# Fitting a nanobody to a DUF427 domain-containing protein

How does a binder grip a surface made largely of charged side chains and prolines? At this site on a DUF427 domain-containing protein from an Acidimicrobiales bacterium, acidic residues lie among arginines, so a charge that attracts one neighbor may repel another. Burying either costs favorable contacts with water, while the prolines offer only small nonpolar footholds.

Target sequence: MATPEWLQRARDQWTYTGATRPPFAIDPGADQESVWDYPRPPAVVPDTRLVEVRGPTGLIASTTASVRVMETSLPPSFYLPPNSIEEDALVIDGHRSHCEWKGEAEYLRLPGGSEVVGWRYPRPYDLFADYAGWVSFYPDRVDCSVAGEKVRPQNSHFYGGWITSELVGPFKGDPGVPSL

Starting nanobody: QVQLVESGGGLVQAGGSLRLSCAASGRSLISYNMGWFRQAQGKEREFVATISVIYGSTYYTNSVKGRFTISRDDATNTVYLQMNSLKPEDTAIYYCAATRNFRANQELPEERIAYWGQGTQVTVSS

All structures and outcomes here were predicted by a structural model and, though plausible, have not been measured. Each round mutated the incumbent, the best nanobody so far, and was compared with it. Numbering is sequential along each chain, with no antibody scheme.

## Round 1: I54->V/F102->T

I54->V/F102->T was strongly disfavored by the calculation. In CDR2, I54 had rested against target P39 and A43, while F102 in CDR3 covered target E33, Y38 and M70. Shrinking both probably removed useful nonpolar surface, and the variant could not be placed reliably.

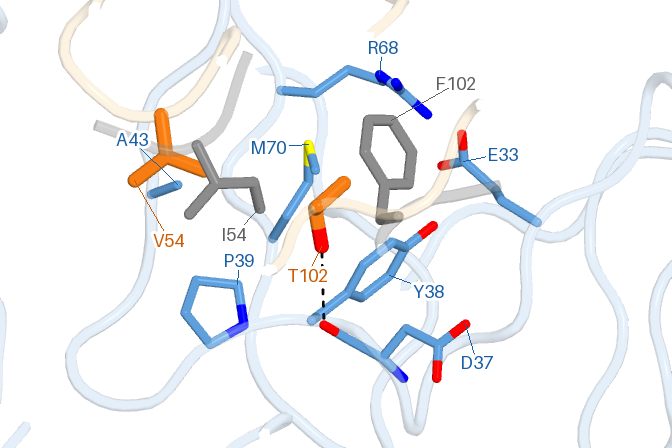
F102->T/I54->V near target E33, Y38, P39, A43 and M70, with old side chains gray, new ones orange and target residues blue. Only one of the repeated predictions is pictured each time, with dashes for its possible hydrogen bonds; the text follows the consensus of the predictions, so the two can differ.

## Round 2: R100->N/F102->S/R112->H

With R100->N/F102->S/R112->H, the modelled interaction got far weaker. The binder's R100 had formed salt bridges with target E33 and E166, and its R112 with target D27. No convincing complex emerged, plausibly because CDR3 lost both charges and an aromatic ring at once.

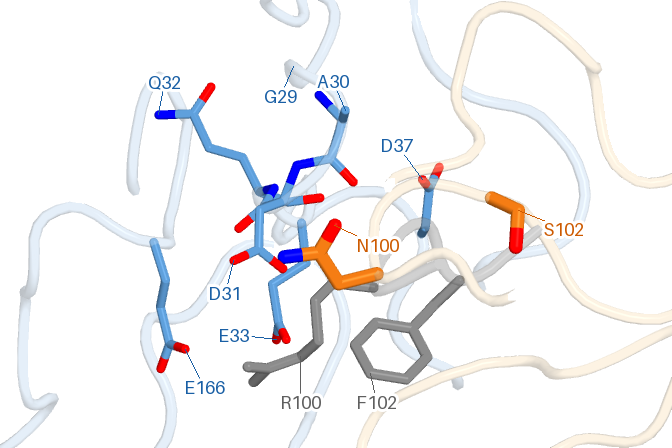
R100->N/F102->S, overlaid on the earlier pose, near target D31, E33 and E166.

## Round 3: S31->Y/R100->G

The S31->Y/R100->G variant was predicted to bind much more weakly. S31 in CDR1 had only grazed target V45, P46 and R68. Tyrosine may have crowded that spot, and glycine could not replace the arginine's salt bridges, but there was no dependable structure to check.

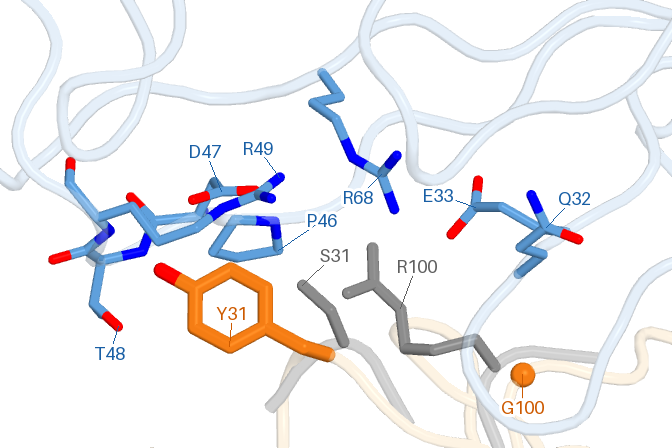
R100->G/S31->Y, overlaid on the earlier pose, near target E33, P46 and R68.

## Round 4: S31->W

The calculation strongly disfavored S31->W. This mutation alone left the binding mode uncertain, suggesting that the small serine beside target V45, P46 and R68 occupied a space too tight for a bulky ring.

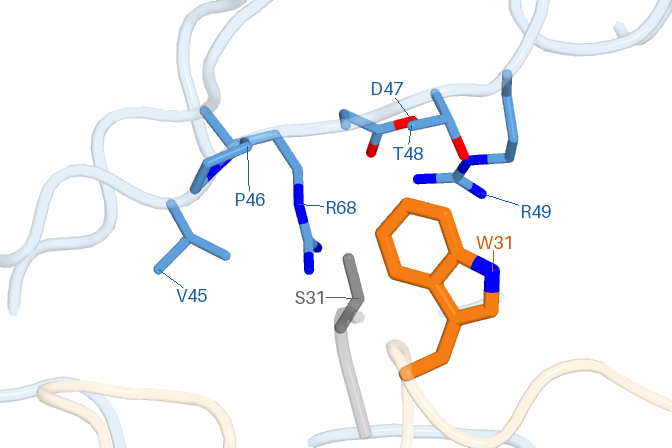
S31->W beside target V45, P46 and R68.

## Round 5: R103->W

R103->W left predicted binding about the same and was not kept. In CDR3, it replaced a positive charge near target R21 with a ring against target D37. The binder's R112 also gained a salt bridge to target D37, and its Y115 settled against target D31, yet these apparent gains brought no net benefit.

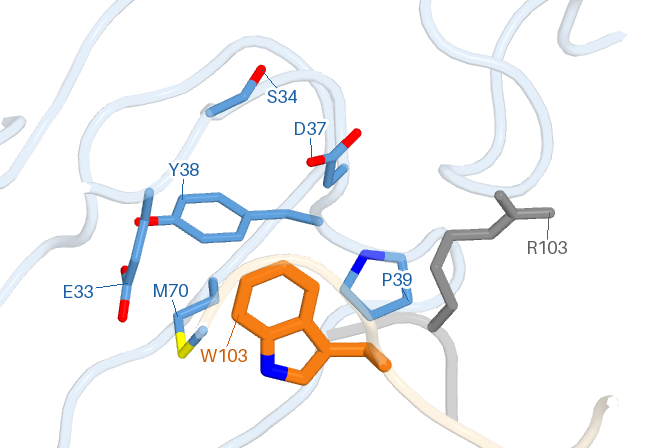
R103->W near target D37 and Y38, with the old binder overlaid on the new pose.

## Round 6: F102->L

F102->L was predicted to bind more tightly and became the incumbent. Leucine kept the contact with target E33 but gave up the ring's packing on target Y38 and M70, while binder R100 gained contact with target Q32. A smaller, still hydrophobic side chain may have let CDR3 settle better.

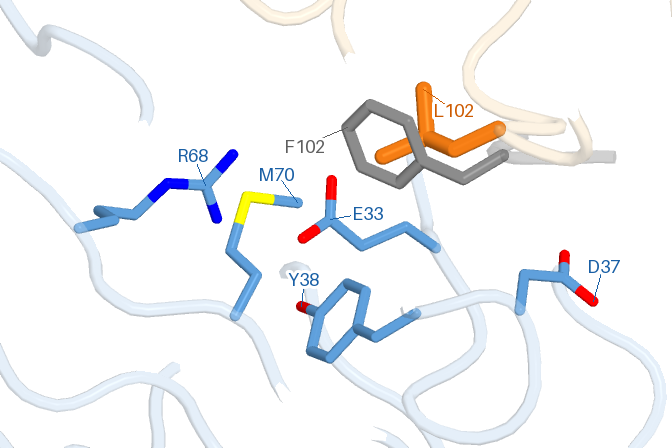
F102->L among target E33, Y38 and M70.

## Round 7: S31->D/L102->Y

The modelled interaction became much weaker with S31->D/L102->Y, and no trustworthy arrangement was found. Binder S31 had lain near target E33, D47 and R68, so aspartate may have been repelled by the acids. Alternatively, tyrosine may have fitted poorly where leucine met target E33.

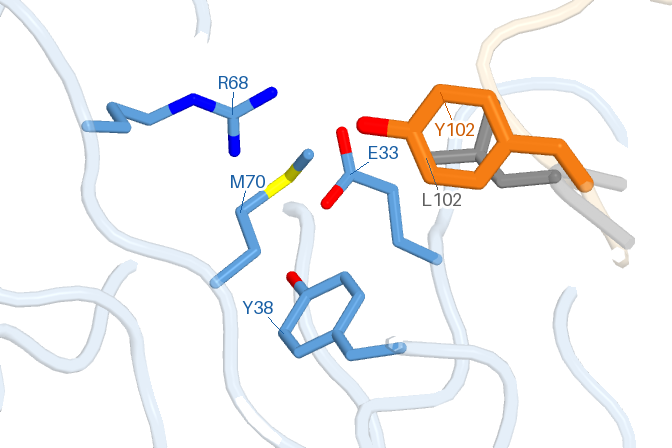
L102->Y near target E33, Y38, R68 and M70.

## Round 8: N101->G

N101->G was heavily disfavored by the calculation, leaving no well-defined complex. This CDR3 asparagine had only brushed target R21 and D37, so its contacts do not explain the drop. Glycine may have loosened the loop between binder R100 and L102.

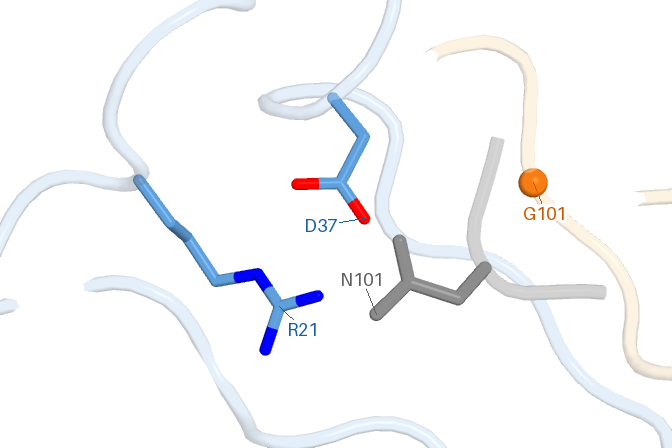
N101->G beside target R21 and D37.

## Round 9: Y55->F/L102->I

Y55->F/L102->I was predicted to bind more weakly. In CDR2, phenylalanine still lay against target A43 but lost tyrosine's hydrogen bond to the backbone of target P42. Isoleucine, which branches closer to the backbone than leucine, only skimmed target E33, D37 and M70. Either change could have been responsible.

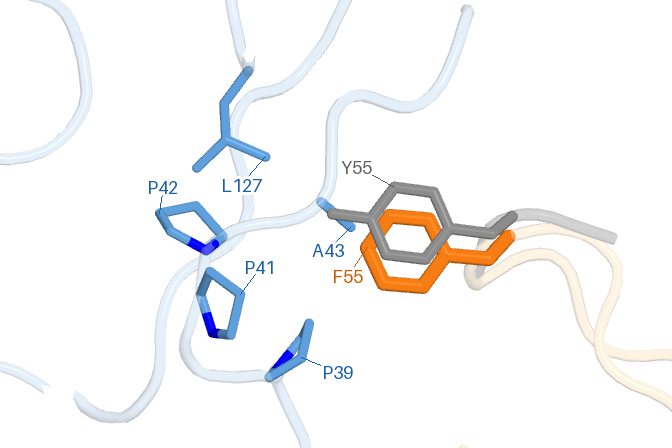
Y55->F near target P41, P42 and A43.

## Round 10: T99->S/L102->F/E111->S

T99->S/L102->F/E111->S made the modelled interaction far weaker. Phenylalanine regained target Y38 and M70, but binder Y55 lost its hold on target P42 and A43, and binder R112 its salt bridge to target D27. CDR3 positions 99 and 111 had no stable target contacts before or after, so any effect of theirs was probably indirect.

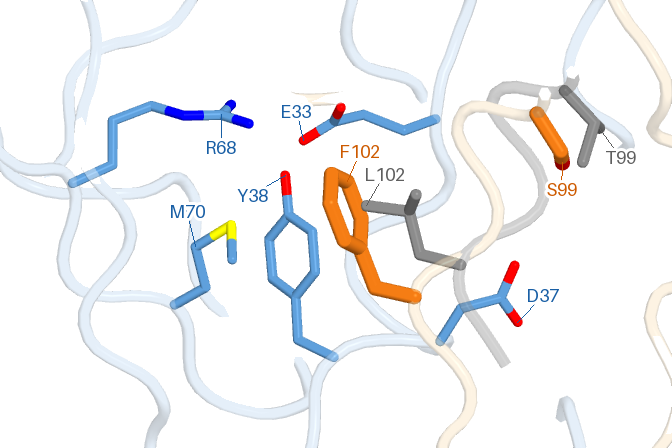
L102->F/T99->S with target E33, Y38 and M70.

## Round 11: A114->M

Much weaker binding was predicted for A114->M. The CDR3 alanine had sat against target A30, whereas methionine reached target D31. Binder L102 and R112 gained contacts with target Y38 and P28, but binder Y32, R100 and R112 lost theirs with target D31, Q32 and D27, respectively. The longer side chain seems to have shifted the interface.

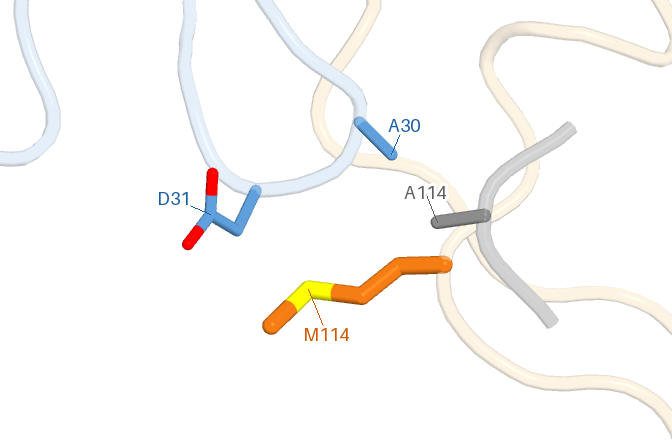
A114->M beside target A30 and D31.

## Round 12: I54->V

On its own, I54->V was disfavored by the calculation. Valine still met target P39 but no longer packed against target A43, suggesting that isoleucine's extra carbon helped CDR2 span this nonpolar patch.

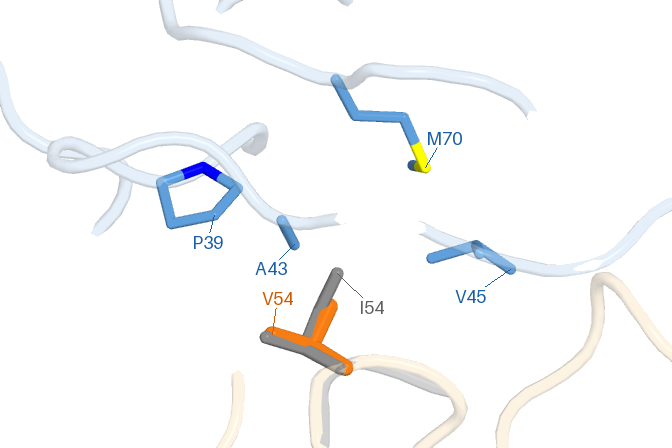
I54->V near target P39, A43, V45 and M70.

## Round 13: V53->P/Y115->F

The modelled interaction got stronger with V53->P/Y115->F, and both mutations were carried forward. Proline, like valine, made only glancing contact with target V45. Phenylalanine gave up tyrosine's hydrogen bond and close packing with target D31, while binder L102 gained packing on target Y38. Proline may have steadied CDR2, though neither mutation can be credited separately.

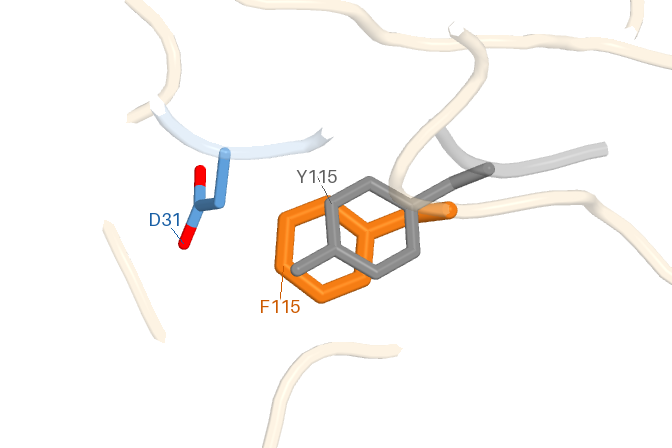
Y115->F beside target D31.

## Round 14: I30->S/L102->P/R112->N

I30->S/L102->P/R112->N was predicted to bind far more weakly, with no reliable placement. The mutations removed side chains that had packed on target P46 (from I30), covered target E33 and Y38 (from L102), and paired with target D27 (from R112). Proline may also have distorted CDR3.

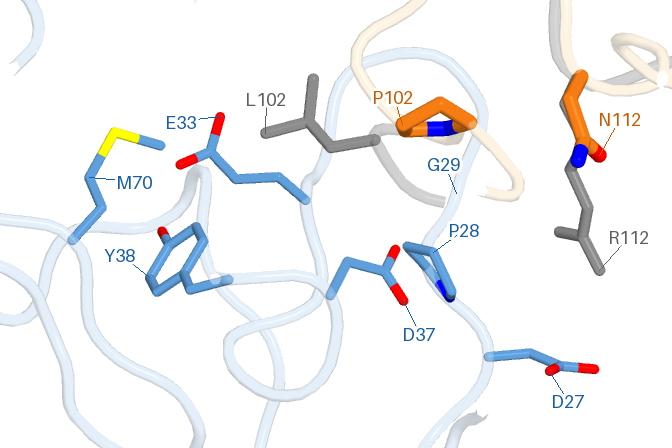
L102->P/R112->N, overlaid on the earlier pose, near target D27, P28, E33 and Y38.

## Round 15: N33->T/Q106->T/R112->K

The calculation favored N33->T/Q106->T/R112->K, making it the incumbent. Lysine preserved the salt bridge to target D27 and the hydrogen bond to the backbone of target P28. Neither new threonine contacted the target consistently.

Binder T99 and R100 gained hydrogen bonds to the backbone of target A30, although binder Y55 lost one to target P41 and binder R103 left target D37. Better seating of CDR3 may explain the gain, which belongs to the mutations as a group.

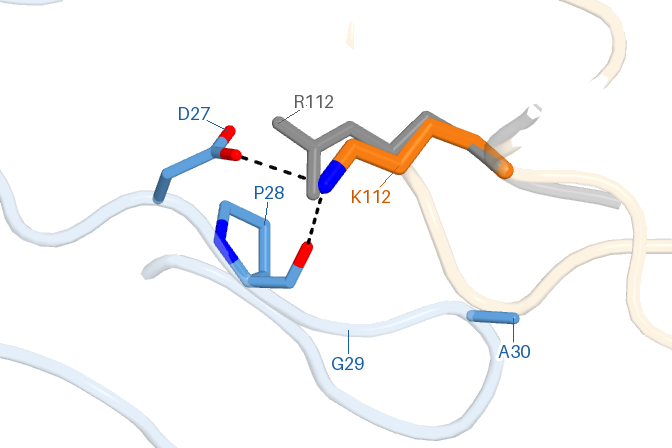
R112->K near target D27, P28 and A30.

## Round 16: T99->R/R100->N/L102->Y

After T99->R/R100->N/L102->Y, the modelled interaction was far weaker and its geometry unresolved. This CDR3 stretch had gripped target A30 through E33, along with Y38 and E166. An arginine one position earlier apparently could not stand in for binder R100, though the tyrosine may also have hurt.

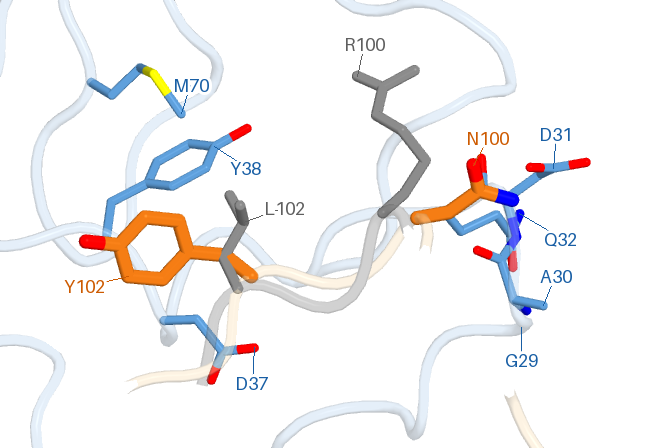
L102->Y/R100->N, overlaid on the earlier pose, near target A30, D31, Q32 and Y38.

## Round 17: F115->Y

F115->Y made little difference to predicted binding, so the incumbent stayed. Either ring only grazed target D31, and binder R103 regained contact with target D37. In this background, the hydroxyl appeared dispensable.

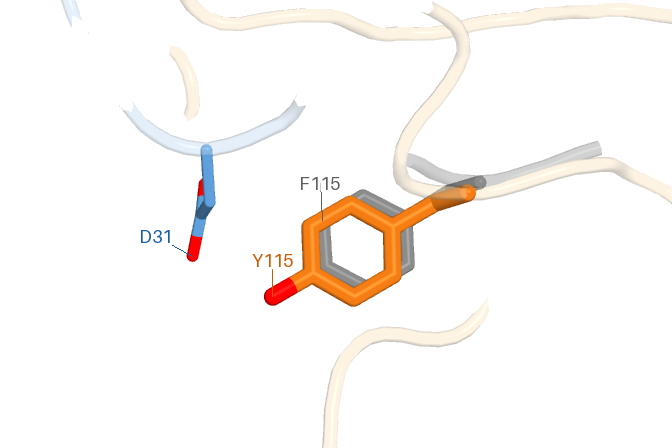
F115->Y beside target D31.

## What the target wants from a binder

The best design came from round 15 and carried N33->T/V53->P/F102->L/Q106->T/R112->K/Y115->F. It was predicted to bind much more tightly than the start, with moderate confidence in the modelled interface.

Final nanobody: QVQLVESGGGLVQAGGSLRLSCAASGRSLISYTMGWFRQAQGKEREFVATISPIYGSTYYTNSVKGRFTISRDDATNTVYLQMNSLKPEDTAIYYCAATRNLRANTELPEEKIAFWGQGTQVTVSS

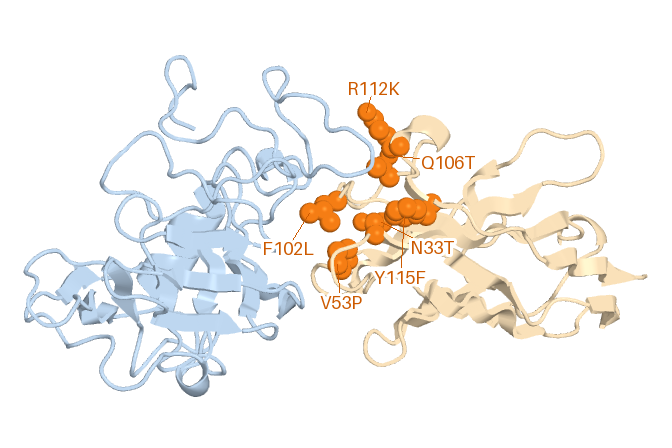
The final complex, with the target pale blue, the binder pale orange and side chains that differ from the start as orange spheres.

The predictions favor a CDR3 that meets the target's acids with positive charge: R100 for target E33 and E166, and lysine or arginine at 112 for target D27. Variants lacking either charge fared badly, although all carried other mutations. Binder T99 and R100 add hydrogen bonds to the target backbone at A30, and leucine is the preferred fit at 102, against target E33 and Y38.

On the proline-rich stretch, the predictions favor nonpolar packing, with binder I30 on target P46, I54 on target P39 and M70, and Y55 on target P39 and A43, where it also bonds to the backbone of P42. They argue against bulk at binder positions 31 and 114, glycine at 101 and a shorter side chain at 54.